The target was an ATPase from Sphingomonadales, or possibly one domain of it.

Target sequence: MRCILPALVMAAAPAAADVKVSDTGFVVENKAIVSAAPDTVWAALVAPARYWNPDHSYSGKAENFTLDAKAGGCFCEALPGGGSVEHMRVVFAVPGSTLRLVGGLGPLQSEGVAATLTWTLKLASGGTEITQTYVVGGHMRVDVPATAPVVGQVLNEQLTRLAALFSRD

Starting minibinder: MSKFMKNIIKMIKEKDLGEEEFEELIEKKDEESIEKAIRIILKLLNGEDDEFESFFKPFLKRKILEAYE

The predicted pose of the binder on its target:
Amino acid sequence: MRCILPALVMAAAPAAADVKVSDTGFVVENKAIVSAAPDTVWAALVAPARYWNPDHSYSGKAENFTLDAKAGGCFCEALPGGGSVEHMRVVFAVPGSTLRLVGGLGPLQSEGVAATLTWTLKLASGGTEITQTYVVGGHMRVDVPATAPVVGQVLNEQLTRLAALFSRD
Amino acid sequence: MSKFMKNIIKMIKEKDLGEEEFEELIEKKDEESIEKAIRIILKLLNGEDDEFESFFKPFLKRKILEAYE
């Protein structure tokens, strides 16, 4: 009698955003587990046009996003008429492992913040654990306790969209 | 109702920004109601400048449309 275990291909839905607010800013942490290997996840991570929601763009078009995954590289968006947005700048990149960027993404660019987004890829049973952490400090004119969960959900959505690239229908 | 939207409603209540009105708006979901609901959230955030509003508006609209799923 042969037991054939069904291949369970799990779309790894991101966990709910973990948001912590303090007197000096806020921290967002989102996690997902995907069935792809870290190097495969890395290739998608550094191609934001594949997963970043164009609703969170100035141009409305995901194909205008680029990411140069090396220290000093730009996570940028081309705009009509020759304009540009630096959403973040890469400060640390180890392929298959860690991508770290600094910047205000879009809406926090006009605030007096220092903000760091770190993506960590760790080998996990059945694939890769992706951790997305955004640490924000500085002077913000927005209501921080109310704004931090909104930022957390926007970032969670991008992680969810990245993870969905590794799902089977 | 999503955890995100429950948290938004809680904060609207805590700041006395019209929780019952907001809940009616997100249930009704016509374009005028969605626009009014978004403005309540933007007021909660103290983020009413044009760039901030433009960037978050599509996301907030989706969350309102998804609120009772």
């Amino acid at each position: 009698m042969r037991c054939i275990l069904p291949a369970l291909v799990m779309a790894a839905a991101p966990a709910a955003a973990d948001v912590k607010v303090s007197d000096t800013g806020f921290v967002v942490e989102n996690k997902a587990i995907v069935s792809a290997a870290p190097d495969t996840v890395w290739a998608a991570l550094v191609a934001p046009a594949r997963y970043w929601n164009p609703d969170h763009s100035y141009s409305g078009k995901a194909e205008n996003f680029t990411l140069d995954a090396k220290a000093g590289g730009c996570f940028c968006e081309a705009l009509p008429g020759g304009g540009s947005v630096e959403h973040m700048r890469v400060v640390f990149a180890v392929p298959g492992s860690t991508l770290r960027l600094v910047g205000g993404l879009g809406p926090l660019q006009s605030e007096g913040v220092a903000a760091t987004l770190t993506w960590t890829l760790k080998l996990a049973s059945g694939g890769t654990e992706i951790t997305q952490t955004y640490v924000v400090g500085g002077h913000m004119r927005v209501d921080v306790p109310a704004t931090a969960p909104v930022v957390g959900q926007v970032l969670n959505e991008q992680l969810t969209r990245l993870a969905a690239l590794f799902s089977r229908d | 109702m999503s955890k995100f939207m429950k948290n938004i409603i809680k904060m609207i209540k805590e700041k006395d920004l019209g929780e019952e009105e907001f809940e009616e708006l997100i249930e009704k979901k016509d374009e005028e109601s969605i626009e009014k609901a978004i403005r309540i959230i933007l007021k909660l955030l103290n983020g009413e400048d044009d760039e901030f509003e433009s960037f978050f508006k599509p996301f907030l609209k989706r969350k309102i449309l998804e609120a009772y799923e």

Nothing was tested at the bench, and every structure and effect on binding is a model's prediction.

## Variant 1: Lys15→Met

The swap Lys15→Met, in the binder's first helix, ranked worse than the starting design. Lysine had formed a salt bridge with Asp143 in a target loop, whereas uncharged methionine found no lasting partner. The lost charge pairing probably explained the decline, and the starting design remained the parent.

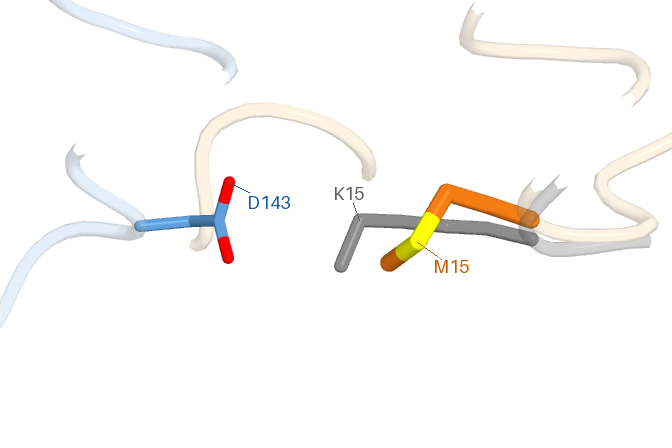
Lys15→Met beside target Asp143, with the old side chain in gray, the new one in orange and the target in blue. In every panel, a dashed line is a polar contact in that particular model; a bond that most other predictions lack is treated as absent in the text.

## Variant 2: Phe4→Tyr and Leu44→Phe

Together, Phe4→Tyr in helix 1 and Leu44→Phe in helix 3 ranked far worse. Phe4 had rested against target Val150 and Gln153, and Leu44 against target Ala146. The variant could not be placed reliably, so its contacts were unknown. An added hydroxyl or a bulkier ring may have fitted poorly against this target helix, but neither could be singled out. Both were dropped.

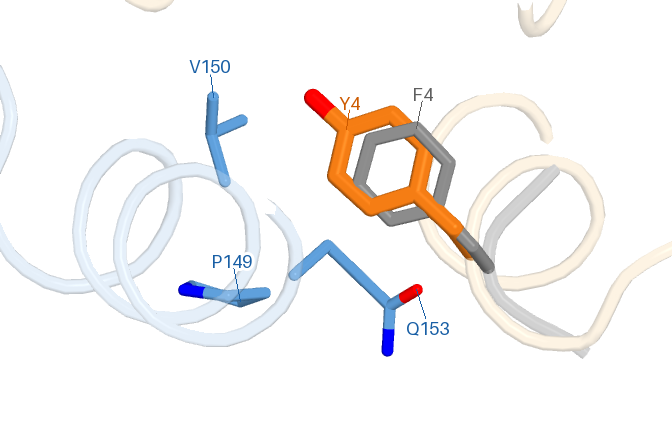
Phe4→Tyr near target Pro149, Val150 and Gln153, with the variant laid onto the parent's pose.

## Variant 3: Phe55→Asn

With Phe55→Asn in helix 4, the design was expected to be a weaker binder. The ring had lain against target His56, Tyr58 and Pro107. Asparagine still reached Pro107, and a backbone hydrogen bond to His56 appeared, but the Tyr58 contact vanished. A small polar side chain probably covered these target rings too poorly, and Phe55 stayed.

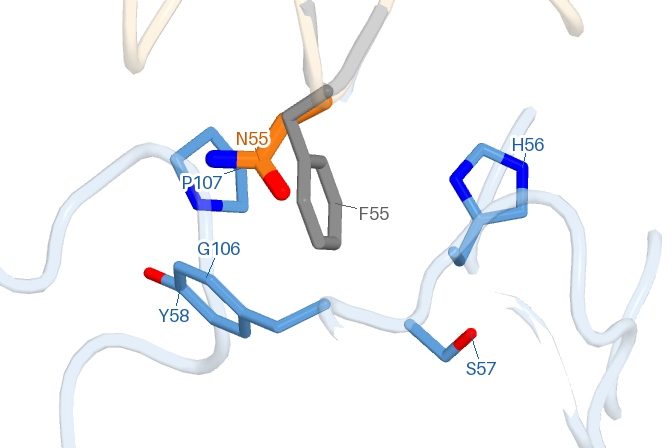
Phe55→Asn among target His56, Tyr58 and Pro107.

## Variant 4: Leu45→Met

Leu45→Met, in helix 3, was superior by the score. Like leucine, methionine touched target Ala146, Thr147 and Val150, and its backbone kept a hydrogen bond to the backbone of target Asp143. Elsewhere, binder Phe4 gained contact with target Pro149. Since the partners of position 45 were unchanged, the longer, more flexible chain may simply have fitted them better. This variant became the parent.

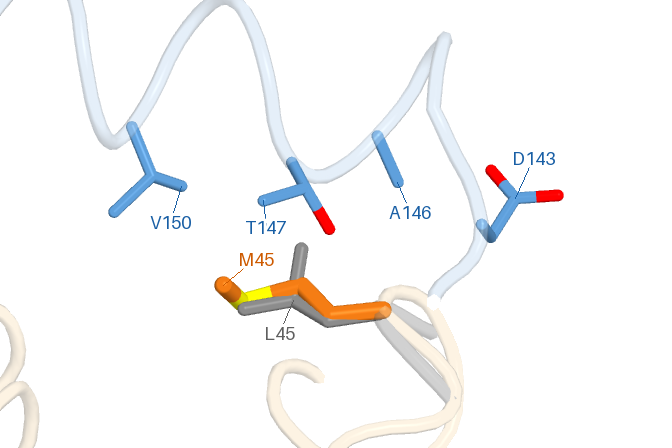
Leu45→Met with target Asp143, Ala146, Thr147 and Val150.

## Variant 5: Lys3→Gly

After Lys3→Gly, in helix 1, the design ranked about the same. Lysine had only grazed target Ala16, and glycine made no persistent contact. The side chain apparently contributed little to the interface, and the parent was retained.

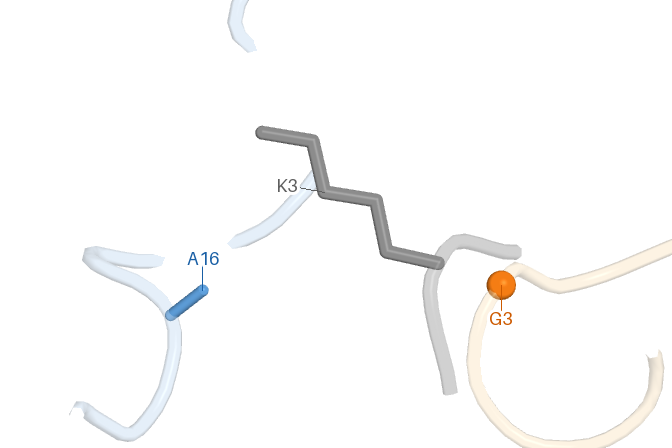
Lys3→Gly near target Ala16.

## Variant 6: Leu44→Pro and Phe59→Tyr

The pair Leu44→Pro and Phe59→Tyr was far inferior by the score. Leu44 had met target Ala146, while Phe59 in helix 4 had sat among target His56, Val150, Gln153 and Val154. No trustworthy binding arrangement emerged. Proline lacks the amide hydrogen that helices rely on and could have distorted helix 3, while tyrosine brought a hydroxyl to a partly nonpolar site. Either could have been responsible, and neither was kept.

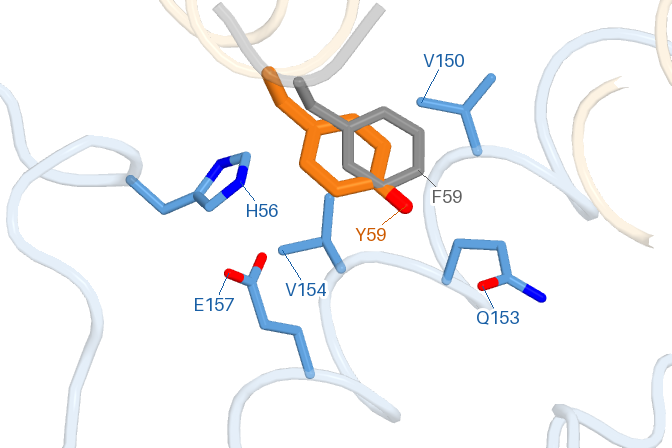
Phe59→Tyr with target His56, Val150, Gln153 and Val154.

## Variant 7: Phe55→Leu

Phe55→Leu ranked level with the parent, where the ring touched target His56 and Pro107. Leucine lay against target Tyr58, Gly106 and Pro107, with a backbone hydrogen bond to His56. Set beside the asparagine result, this suggested that the site needed hydrophobic bulk but not necessarily an aromatic ring. The swap was not carried forward.

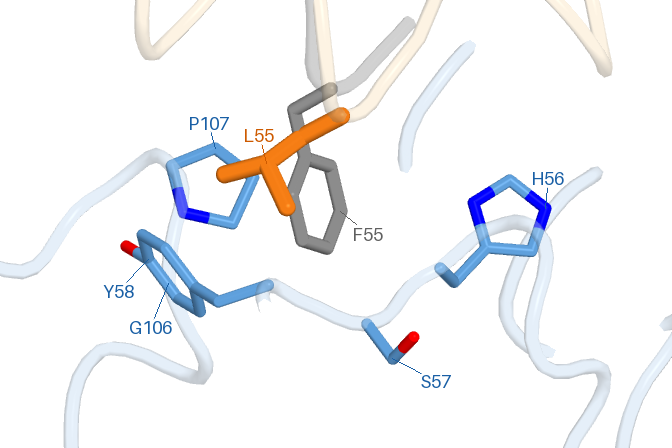
Phe55→Leu with target His56, Tyr58, Gly106 and Pro107.

## Variant 8: Met11→Gln

Swapping Met11→Gln in helix 1 gave a design expected to be a stronger binder. Methionine had simply leaned on target Ala146. Glutamine lay against both Pro145 and Ala146 and hydrogen-bonded to their backbone, while binder Lys63 gained a hydrogen bond to target Gln153. Backbone groups at the start of a helix often lack partners, which may explain why a flexible amide suited this spot. Gln11 joined Met45 in the new parent.

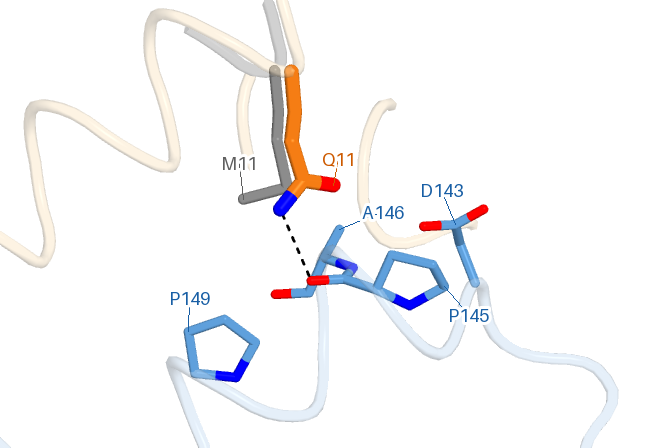
Met11→Gln beside target Pro145 and Ala146.

## Variant 9: Met45→Glu and Arg62→Tyr

Combining Met45→Glu with Arg62→Tyr produced a variant that ranked far worse. Met45 had occupied the largely nonpolar patch of target Ala146, Thr147 and Val150, and Arg62 in helix 4 had formed salt bridges with target Asp55 and Glu157. The new complex was too uncertain to interpret. Placing a negative charge near that patch and removing a positive one beside acidic residues were both plausible causes. The parent was unchanged.

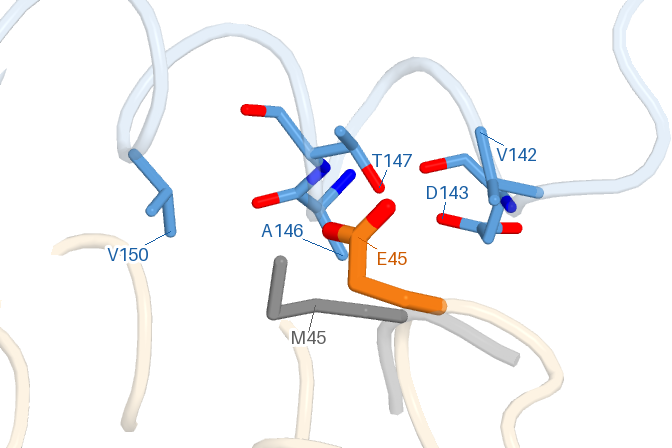
Met45→Glu near target Asp143, Ala146, Thr147 and Val150, with the variant superimposed on the parent's pose.

## Variant 10: Phe56→Gln

On its own, Phe56→Gln in helix 4 was expected to make a much weaker binder. Phenylalanine had nestled among target Pro107, Val150 and Val154, whereas glutamine only brushed Pro107 and Val150. New contacts from binder Phe55 to target Ser57 and from binder Phe59 to target His56 did not compensate. The ring appeared to be a hydrophobic anchor, and it was retained.

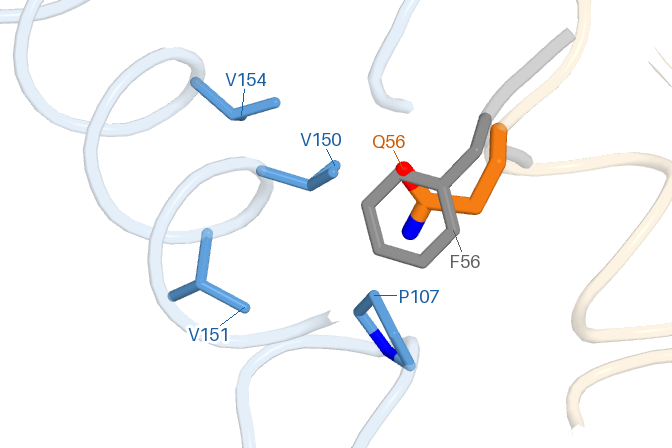
Phe56→Gln among target Pro107, Val150 and Val154.

## Variant 11: Phe55→Trp and Phe59→Val

The double swap Phe55→Trp and Phe59→Val ranked better. Where Phe55 had touched target His56 and Pro107, tryptophan also reached Tyr58 and Val154 and made a backbone hydrogen bond to His56. Valine at 59 kept target Gln153 and Val154, gave up Val150 and picked up His56.

Binder Phe56, Pro58 and Leu60 gained contacts with target Val151, His56 and Val150, respectively. Meanwhile, binder Asn46 lost contact with target Val142, and binder Glu51 lost its hydrogen bond to target Tyr58. Enlarging one side chain while shrinking another a helical turn away may have improved the fit, though neither swap was tested alone. Both passed into the new parent.

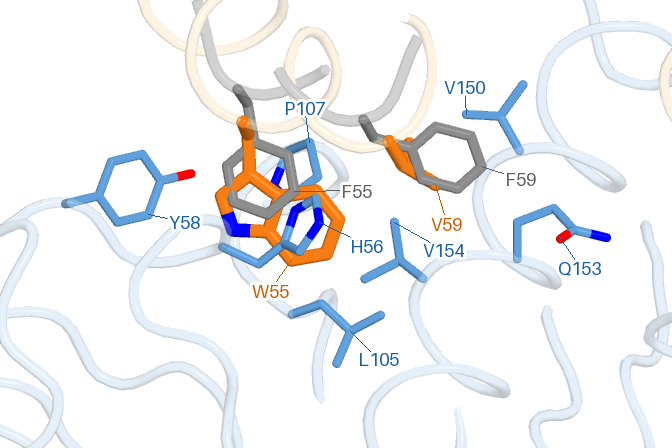
Phe55→Trp and Phe59→Val with target His56, Tyr58, Pro107, Gln153 and Val154.

## Variant 12: Leu44→Met and Glu51→Gly

Leu44→Met with Glu51→Gly, the latter in helix 4, was about equal to the parent by the score. Methionine preserved the contact with target Ala146, and binder Met45 gained a backbone hydrogen bond to target Thr147. Glu51 had by now only skimmed target Tyr58, so glycine probably gave up little. Neither swap was adopted.

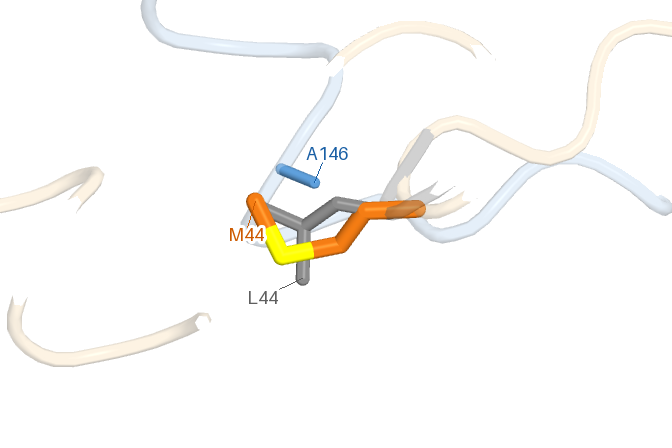
Leu44→Met beside target Ala146.

## Variant 13: Gln11→Leu and Arg39→Lys

The variant carrying Gln11→Leu and Arg39→Lys was inferior by the score. Leucine touched only target Ala146 and could not reproduce glutamine's hydrogen bonds to the target backbone. Position 39, in helix 3, stayed clear of the target with either residue. Binder Asn46 and Glu51 recovered their earlier contacts, while Trp55 traded target Val154 for Ser57. The missing amide was the likelier cause, consistent with variant 8, although it was not isolated here. The parent stood.

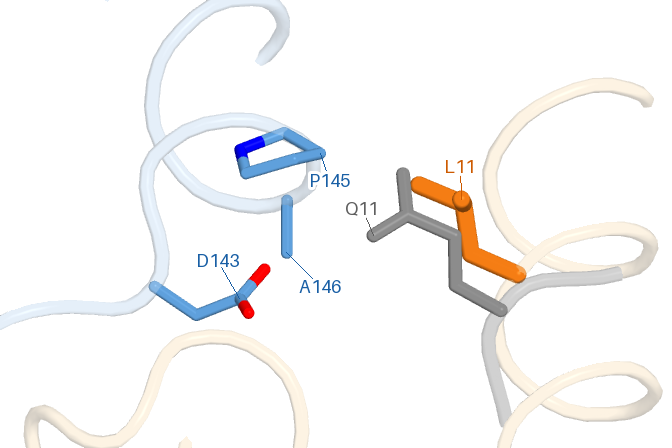
Gln11→Leu near target Pro145 and Ala146.

## Variant 14: Ser54→Lys

Ser54→Lys, in helix 4, left the expected binding strength essentially unchanged. Neither serine nor lysine engaged the target consistently, so the added charge presumably faced solvent. The parent kept its serine.

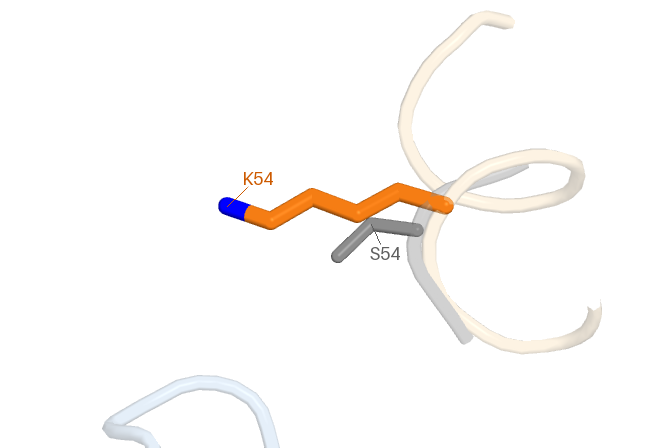
Ser54→Lys, with no target residue near enough to be drawn.

## Variant 15: Phe4→Leu

With Phe4→Leu, the design ranked much as the parent did. Leucine covered the same target residues, Pro149, Val150 and Gln153, suggesting that an aliphatic side chain sufficed. Binder Phe56 and Pro58 lost contact with target Val154 and His56, respectively, and the hydrogen bond from binder Lys63 to target Gln153 disappeared, all without evident cost. Phe4 remained.

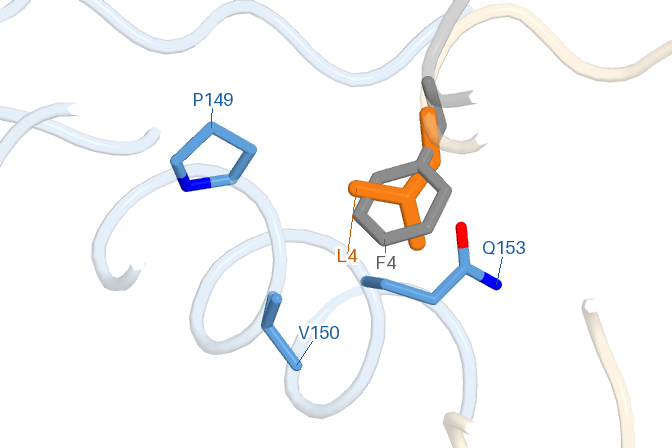
Phe4→Leu against target Pro149, Val150 and Gln153.

## Variant 16: Gln11→His and Leu44→Met

Gln11→His together with Leu44→Met was expected to yield a far weaker binder. Histidine still touched target Pro145 and Ala146 but hydrogen-bonded only to the Pro145 backbone. Met44 kept the Ala146 contact, binder Met45 again gained a backbone bond to target Thr147, and binder Lys63 lost its bond to target Gln153.

Because Met44 had been tolerated in variant 12, suspicion fell on histidine, whose rigid ring may have matched the backbone less well. These modest contact changes did not fully explain so large a drop. Both swaps were discarded.

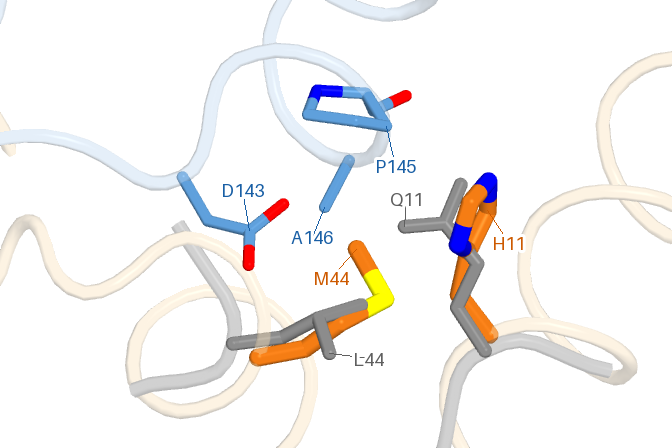
Gln11→His and Leu44→Met near target Pro145 and Ala146.

## Variant 17: Phe52→Tyr and Val59→Tyr

Two swaps in helix 4, Phe52→Tyr and Val59→Tyr, ranked far worse. Tyr52 kept phenylalanine's contacts with target Pro107 and Val142, adding hydrogen bonds to the Pro107 backbone and to target Glu111. Tyr59 kept target Gln153 and Val154 and hydrogen-bonded to Gln153, but lost His56.

Binder Asn46 and Glu51 regained their earlier contacts. However, Trp55 shifted from target Val154 to Ser57, and binder Pro58 and Arg62 lost their links to target His56. A large ring at 59 may have crowded Trp55, or the hydroxyls may have been costly to bury. The swaps could not be judged separately, and neither was kept.

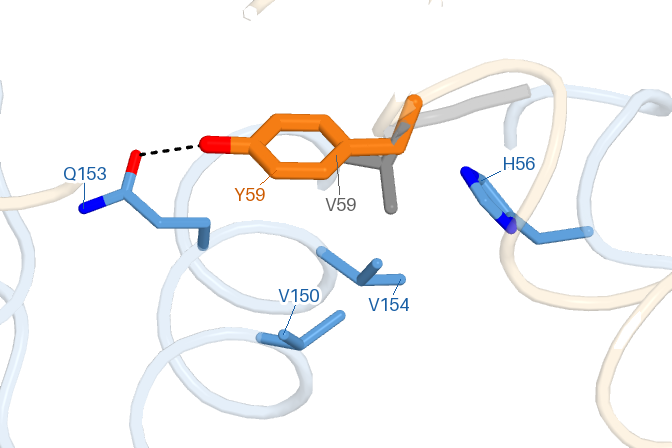
Val59→Tyr with target His56, Val150, Gln153 and Val154.

## The resulting design

The best design overall was variant 11, carrying Met11→Gln, Leu45→Met, Phe55→Trp and Phe59→Val. It ranked far better than the start, and its interface was modelled with confidence.

Final sequence: MSKFMKNIIKQIKEKDLGEEEFEELIEKKDEESIEKAIRIILKLMNGEDDEFESWFKPVLKRKILEAYE

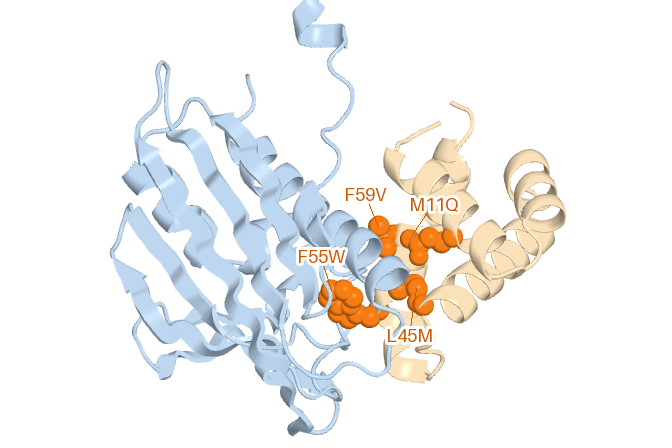
The whole final complex, with the target in pale blue, the binder in pale orange and the side chains that differ from the start as orange spheres.

## What the target wanted

The predictions favored a hydrophobic center against target Pro107, Val150 and Val154. On the binder, this meant phenylalanine at 56 and a large nonpolar residue at 55, best as tryptophan paired with valine at 59. Phe52 covered target Pro107 and Val142. Along the target helix, methionine was preferred to leucine at binder position 45, while position 4 accepted phenylalanine or leucine and position 44 leucine or methionine.

Around that center, the predictions favored well-matched polar groups: binder Gln11 for the backbone of target Pro145 and Ala146, and binder Lys15 for target Asp143. Binder Arg62 paired with target Asp55 and Glu157, though it was never changed alone. Binder positions 3, 51 and 54 appeared tolerant.

The clearest things to avoid were asparagine at 55, glutamine at 56 and loss of the charge at 15. Leucine or histidine at 11, tyrosine at 4, 52, 59 or 62, phenylalanine or proline at 44, and glutamate at 45 were disfavored only in paired swaps, so those warnings were less certain. Extra hydrogen bonds did not guarantee a stronger predicted binder, especially when nonpolar contacts were lost along the way.